# Nanobody mutants against a bacterial DUF493 domain-containing protein

Target sequence: MDFTKLQNLLDEQVNWPEHYQFKFVVKSEKKMQVLELLDEHHVSEKLSRNGKYTSITSKKLLHSSDEVIQVYEKMSKIEGVISL

Starting nanobody, numbered sequentially along the chain: QVQLVESGGGLVQAGGSLRLSCAVSGRISSDSSMGWFRQAPGKEREFVATIRWEVDVTLYADSVKGRFTISRDTAKNMVFLQMNSLKIEDTALYYCAVDLGGYREFIRNTKMYDYWGQGTQVTVSS

This is the structural model for those sequences.
């Protein structure tokens, strides 16, 4: 995964620190793997209509673009997680 | 590497409809987003619509919301833009693009898109 374009735009356009929101979609049986990586985030969950997928929204005060990249880097190691 | 070829542009009267197609050659990952952008003469390329490749999550520019619909067919490696209720101001060269990373940040920003088609012209007459 190459985060260079994303990090450059974050550094250009975001004034840190910032209350940053993430959103992930994952098969519901795998949701705990995502939740374990979001310790200290405020998290909410929403099931899809058929229950096969869980949408996870998180918020945390972040201090730099590096912290955003660290979250995405950790999530990229979980198969089938879609970052929204 | 990914190649994108747009088709379906043309001349249409205001109030009419067109459907644009984008043929995708190469491998698209489940994380990718596909987008449509447009450029009118003398203006910057602007965001029109985007769709996630794996899930049917879409976003539209306010100026086209309710009139345009983006869709994709992952089995055929195709992206579509259905344009209804066309206005003169929709006249532009329309580009298909792919953002391999697919992150929600800056999805309207051309700098996030890795590959671009050559464009297909849409001209709306009164």
């Amino acid at each position: 995964m190459d985060f260079t374009k994303l990090q450059n735009l974050l550094d250009e356009q975001v004034n840190w620190p910032e209350h940053y929101q993430f959103k992930f979609v994952v098969k519901s049986e795998k949701k705990m793997q995502v939740l374990e990586l979001l310790d200290e985030h405020h998290v909410s969950e929403k099931l899809s209509r058929n229950g096969k997928y869980t949408s996870i929204t998180s918020k945390k005060l972040l201090h730099s673009s590096d912290e955003v990249i660290q979250v995405y880097e950790k999530m990229s190691k979980i198969e089938g997680v879609i970052s929204l | 590497q990914v190649q994108l070829v747009e088709s379906g542009g043309g001349l249409v009267q205001a109030g009419g409809s067109l459907r644009l197609s984008c043929a995708v050659s190469g491998r698209i990952s489940s994380d990718s987003s596909m987008g449509w952008f447009r450029q009118a003469p003398g203006k910057e390329r602007e965001f029109v619509a985007t769709i996630r490749w794996e899930v049917d999550v879409t976003l539209y520019a306010d100026s086209v919301k309710g009139r345009f619909t983006i869709s994709r067919d992952t089995a055929k490696n195709m992206v579509f833009l259905q344009m209804n209720s066309l206005k003169i101001e929709d006249t532009a060269l329309y580009y298909c693009a792919v953002d391999l990373g697919g992150y929600r940040e800056f999805i309207r920003n051309t700098k996030m898109y890795d590959y671009w088609g050559q464009g297909t012209q849409v001209t709306v007459s009164s």

All structures and binding outcomes here were computed, and none was measured.

## CDR3 and the target's N-terminal helix

The first mutant combined V57W in CDR2 with F106V in CDR3 and was predicted to bind more weakly than the starting design, which served as the reference. V57 had rested against target L84, and F106 against L6, L9, L10 and Q13 on the target's helix. The mutant could not be placed reliably. Valine probably covered less of that largely hydrophobic patch, though the bulky tryptophan may also have mattered.

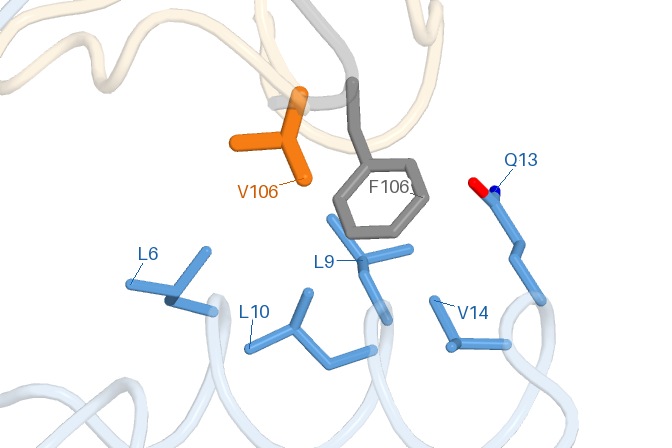
F106V near target L6, L9, L10 and Q13, with the old side chain gray, the new one orange and target residues blue. These views use one predicted model apiece and draw its polar contacts as dashes; the description keeps to bonds found in a majority of the models.

For E105I with N109M, both in CDR3, the predicted effect was negative. E105 had touched target L6 and hydrogen-bonded to Y20 and Y72, while N109 only grazed L9 and Q13. Isoleucine cannot make those side-chain bonds, but with no dependable model of the complex, the cause stayed open.

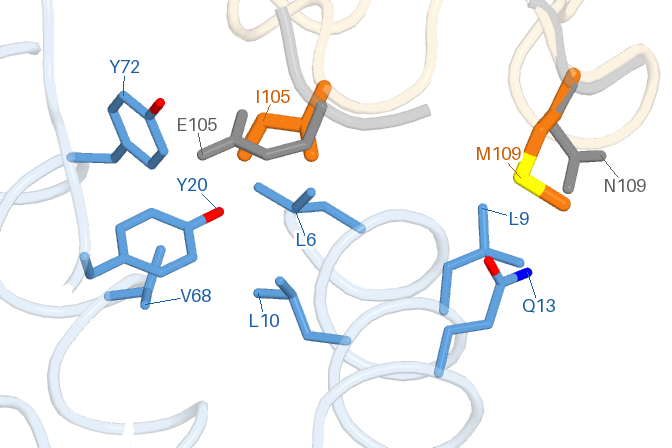
E105I and N109M laid onto the reference pose, near target L9, Q13, Y20 and Y72.

F106S alone lowered predicted affinity and left the binding mode uncertain. A small, polar serine presumably could not replace the ring that had covered the target's leucines.

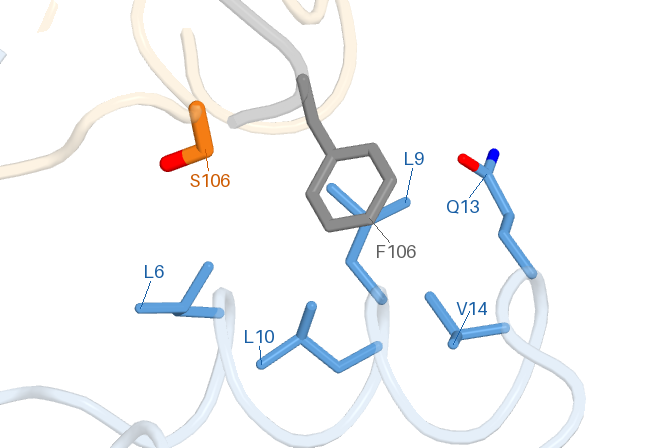
F106S beside target L6, L9, L10 and Q13.

The CDR3 triple mutant Y103N, R104D, E105P was predicted to bind more weakly. Y103 had packed against target F3, L6, Y72 and S83, R104 against L84, and E105 against L6, Y20 and Y72. No convincing complex emerged. The lost ring, the reversed charge and proline's constraint on the backbone were all possible causes.

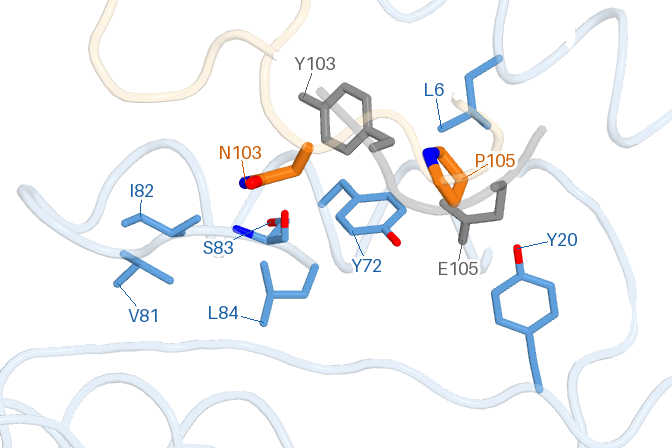
E105P and Y103N laid onto the reference pose, near target L6, Y20, Y72 and S83.

G102Q, also in CDR3, left predicted affinity about level. Glycine had only brushed target S83, whereas glutamine reached M1 and hydrogen-bonded to S83 through its backbone. In CDR2, however, R52 stopped packing against target L84 and E54 left I82, which may have cancelled the gain. The reference was kept.

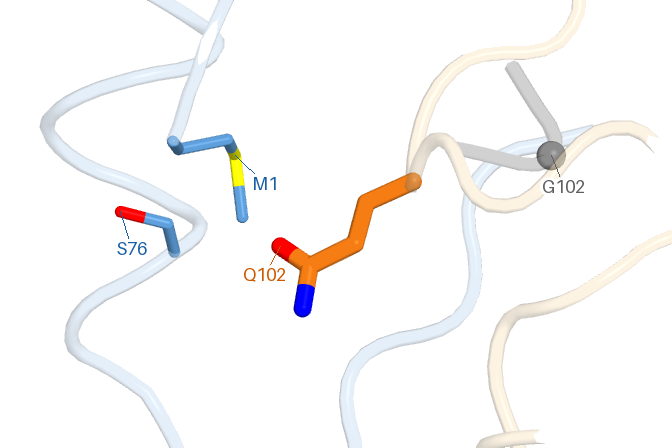
G102Q near target M1 and S76, with the old binder laid onto the new pose.

With F106T, predicted affinity fell and the nanobody had no well-defined position. Threonine is short and partly polar, so like serine it seemed a poor match for target L6, L9 and L10.

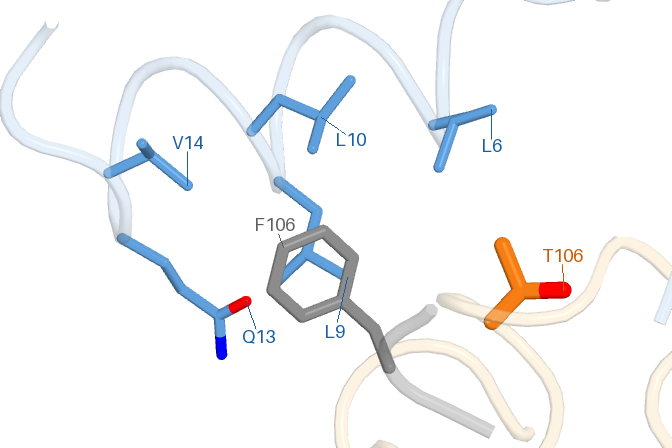
F106T facing target L6, L9, L10 and Q13.

Pairing E105V with M112R in CDR3 had a negative predicted effect. M112 had lain along target K5, L6 and L9, with its backbone hydrogen-bonded to K5. Arginine may have been unwelcome beside a lysine and these leucines, while valine removed E105's means of bonding to the target's tyrosines. The modelled complex was too uncertain to tell which mattered.

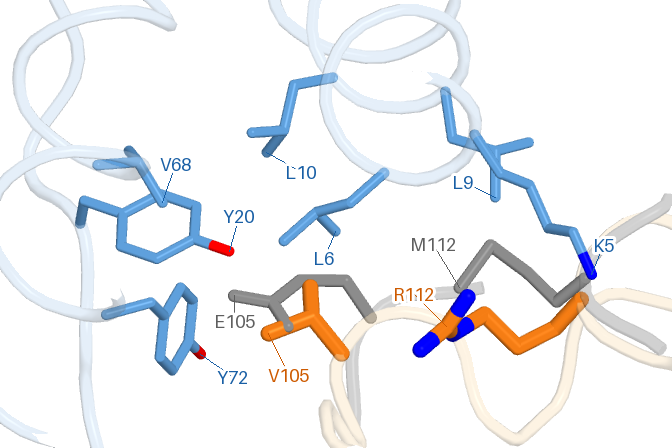
E105V and M112R near target K5, L6, L9, Y20 and Y72.

The N109F, M112F mutant was predicted to bind more weakly, and it lacked a trustworthy pose. Both positions had faced target L9, N109 loosely and M112 closely. Rigid rings may have fitted the helix less well than asparagine and flexible methionine.

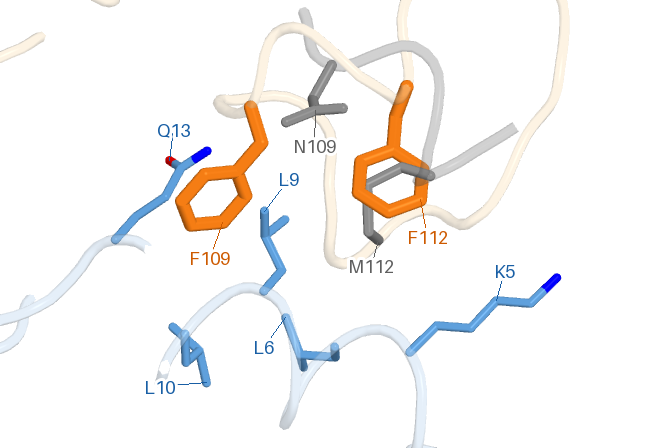
M112F and N109F beside target K5, L6, L9 and Q13.

## The target's termini and the Y20 and Y72 surface

D31M in CDR1 together with R52W in CDR2 made little difference to predicted affinity and was not carried forward. Methionine settled against target M1, which aspartate had hardly reached. Like arginine, tryptophan hydrogen-bonded to the backbone of target S83 and touched L84, so it seemed able to do the same job. Elsewhere, binder E105 lost contact with target L6.

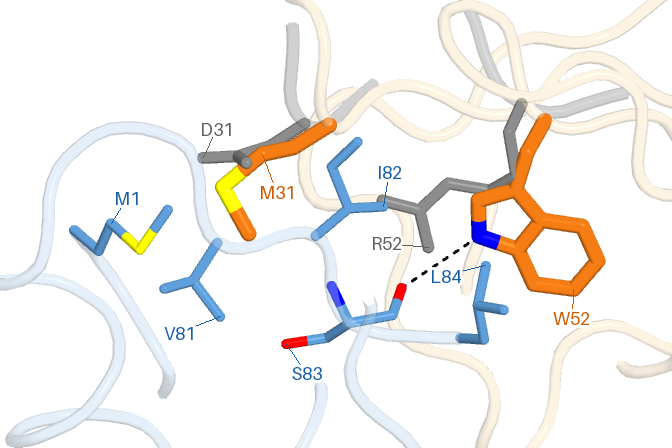
R52W and D31M near target M1, I82, S83 and L84.

Predicted affinity fell for I28V in CDR1 with R104L. I28 had made no lasting contact with the target, and R104 had leaned on L84. The mutant gave no credible complex, and those contacts did not explain why, since leucine would seem a reasonable partner for L84.

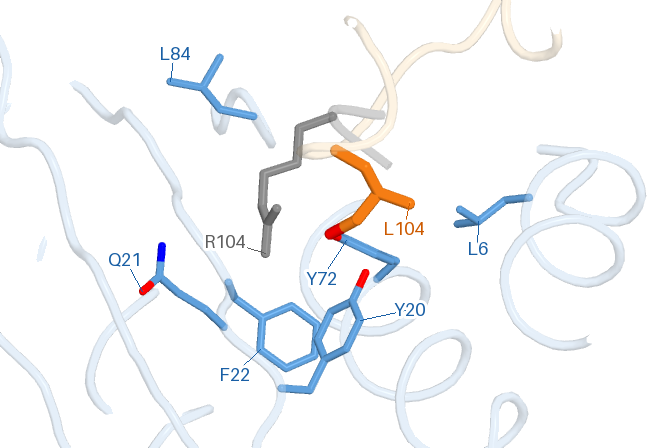
R104L among target L6, Y20, F22, Y72 and L84.

Y103E with F106W was predicted to weaken binding. Glutamate put a charge where tyrosine had met target F3, L6 and Y72, and tryptophan enlarged the ring that had faced the helix. Either could have accounted for the uncertain placement of the mutant.

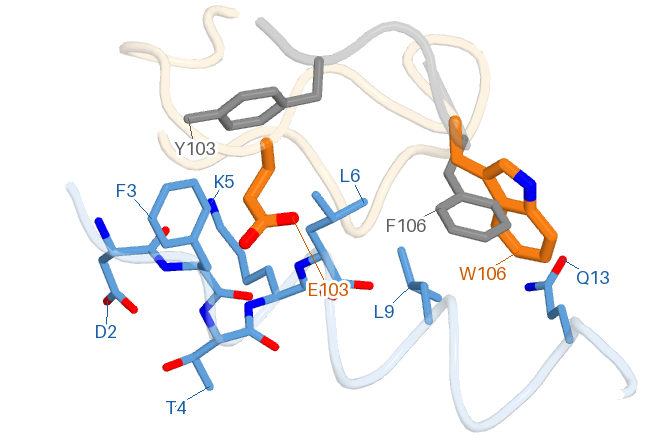
F106W and Y103E laid onto the reference pose, near target F3, L6, L9 and Q13.

The predicted effect of Y103W with F106L was negative. Both side chains stayed largely hydrophobic, yet the reference's packing around target L6 gave way to an unreliable pose. Shape apparently mattered at one or both positions.

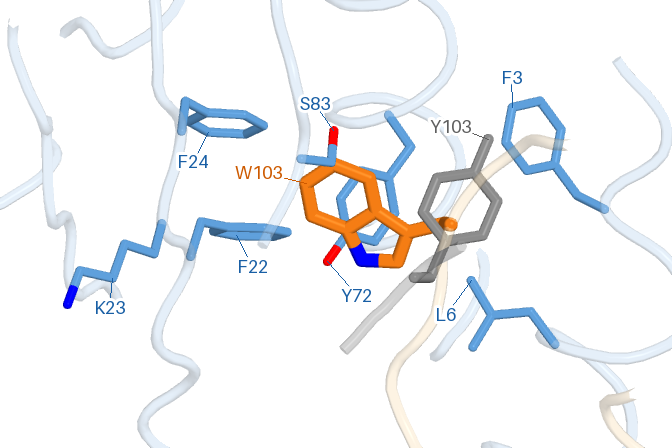
Y103W laid onto the reference pose, near target F3, L6, Y72 and S83.

R104N alone was roughly neutral for predicted affinity, and the reference stood. Asparagine touched target L84 as arginine had, although binder E105 no longer packed against target Y72. Arginine's length and positive charge thus seemed dispensable.

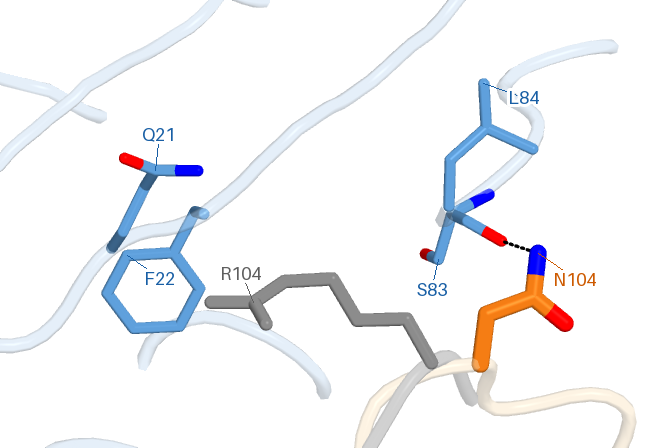
R104N beside target Q21, F22, S83 and L84.

Combining V55L in CDR2 with E105S and Y113F in CDR3 lowered predicted affinity. V55 had sat against target I82, and Y113 had only skimmed K5. Serine may have been too short to reach target Y20 and Y72 as glutamate did, but no dependable pose was available to separate the mutations.

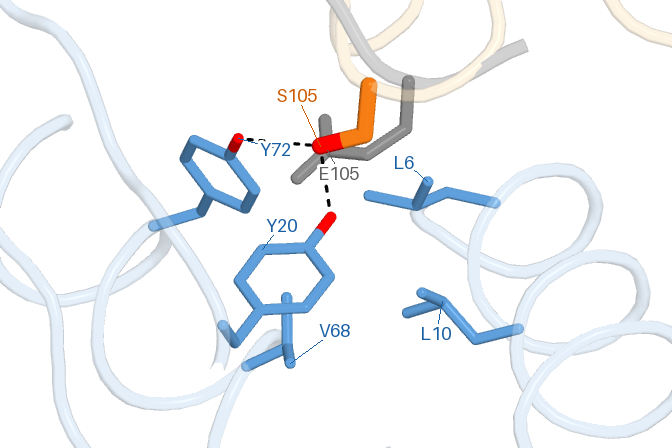
E105S near target L6, Y20 and Y72.

## CDR3 from target M1 to Q13

The F106Y mutant was predicted to bind more weakly and could not be positioned with confidence. It differed from the reference only by a hydroxyl, which suggested that the site formed by target L6, L9, L10 and Q13 had little room for extra length or polarity.

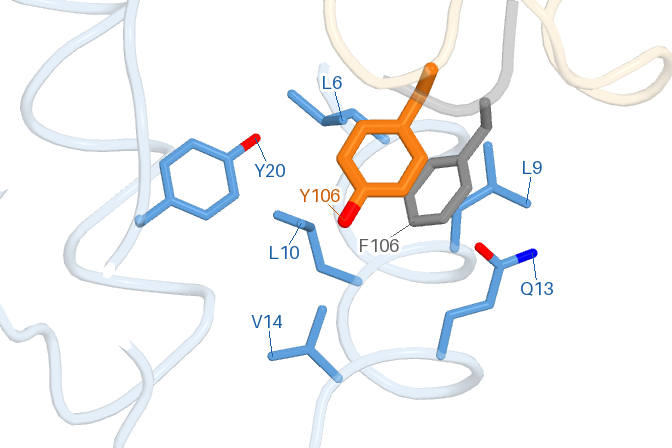
F106Y against target L6, L9, L10 and Q13.

Predicted affinity rose with G102P, R104N and K111R, all in CDR3, and this mutant became the reference. Where glycine had scarcely met the target, proline packed against M1, F3 and Y72, and it may also have stiffened the loop. Binder Y103 left target F3, L6 and Y72 for L84, while position 104 moved from L84 to L6. R111 kept lysine's contact with target L9 and added a salt bridge to E12. Since R104N alone had been neutral, the proline, the arginine or the combination probably supplied the gain.

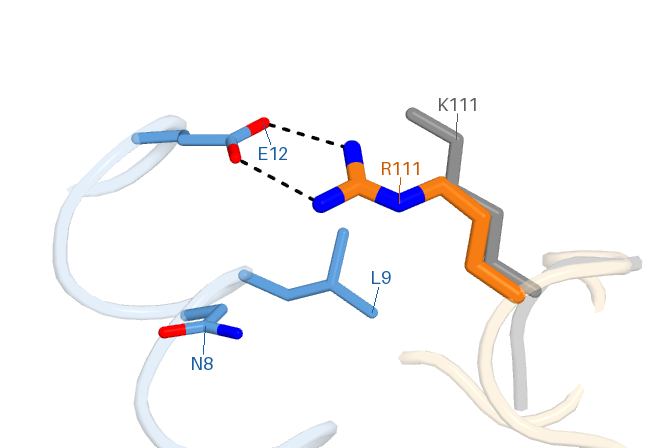
K111R beside target N8, L9 and E12.

On this background, E105M had a positive predicted effect and was carried forward. Glutamate's contacts had by then narrowed to packing and a hydrogen bond with target Y20. Methionine only lightly touched L10 and Y20, and binder V55 lost its contact with target I82, so the contacts did not explain the gain. Perhaps a flexible, uncharged chain cost less to shield from water. The earlier replacements at 105 had all come with other mutations and on the original loop, so they were not directly comparable.

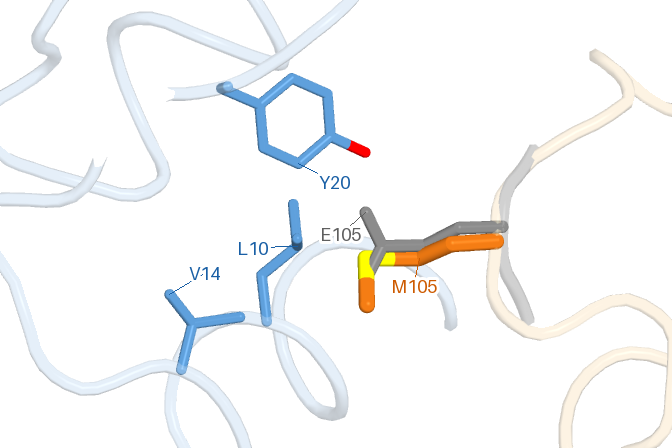
E105M near target L10, V14 and Y20.

The CDR3 mutant D99N, Y113W was predicted to bind more tightly and became the reference in turn. Position 99 made no persistent target contact before or after, and W113 merely grazed target K5, which tyrosine had not steadily reached in the preceding reference. Binder V55 regained target I82. With so little direct contact, the effect may have come through the shape of the loop, and neither mutation could be credited alone.

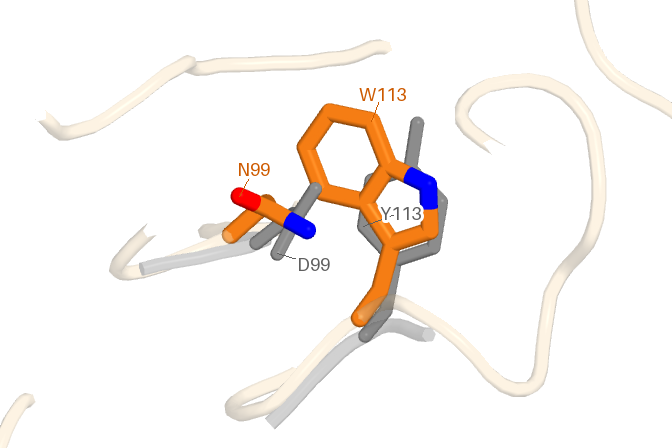
Y113W and D99N, with no target residue close enough to be drawn.

With N109M, R111N and M112Q, predicted affinity fell sharply, and the reference was retained. Position 109 packed against target L9 both before and after. N111, however, lost arginine's salt bridge to E12 and only brushed K5 and L9, while Q112 kept L9 but lost methionine's contacts with K5 and L6. Binder D31 traded packing on target M1 for hydrogen bonds to S83. The looser hold on the helix probably outweighed those new bonds.

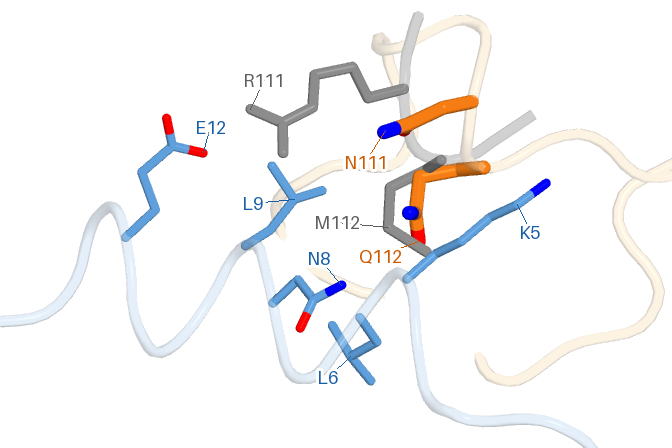
M112Q and R111N near target K5, L6, L9 and E12.

## What the predictions favor at this interface

The best design carried D99N, G102P, R104N, E105M, K111R and Y113W. It was predicted to bind far more tightly than the starting nanobody, with a confidently modelled interface.

Final sequence: QVQLVESGGGLVQAGGSLRLSCAVSGRISSDSSMGWFRQAPGKEREFVATIRWEVDVTLYADSVKGRFTISRDTAKNMVFLQMNSLKIEDTALYYCAVNLGPYNMFIRNTRMWDYWGQGTQVTVSS

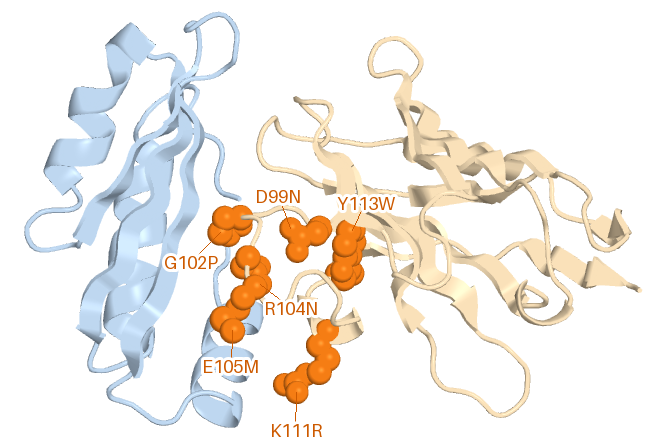
The final complex, with the target pale blue, the binder pale orange and side chains that differ from the start as orange spheres.

The predictions favored close hydrophobic coverage of the target's N-terminal helix, above all by binder F106 on L6, L9, L10 and Q13, supported by flexible M112 on K5, L6 and L9. Complementary charges flanked that patch, with binder R111 paired to target E12 and D114 to K5.

Nearby, the favored loop placed compact, nonpolar P102 against target M1, F3 and Y72, neutral N104 against L6, and M105 against Y20. At the target's C-terminus, binder Y103 and V57 packed on L84 and V55 on I82, while R52 and the backbone of Y103 hydrogen-bonded to S83. N99 and W113 helped as a pair, apparently indirectly.

The clearest change to avoid was replacing F106, where serine, threonine and even tyrosine each lowered predicted affinity. Replacing Y103 or M112, or shortening R111, also looked unfavorable, though that evidence came only from combined mutations.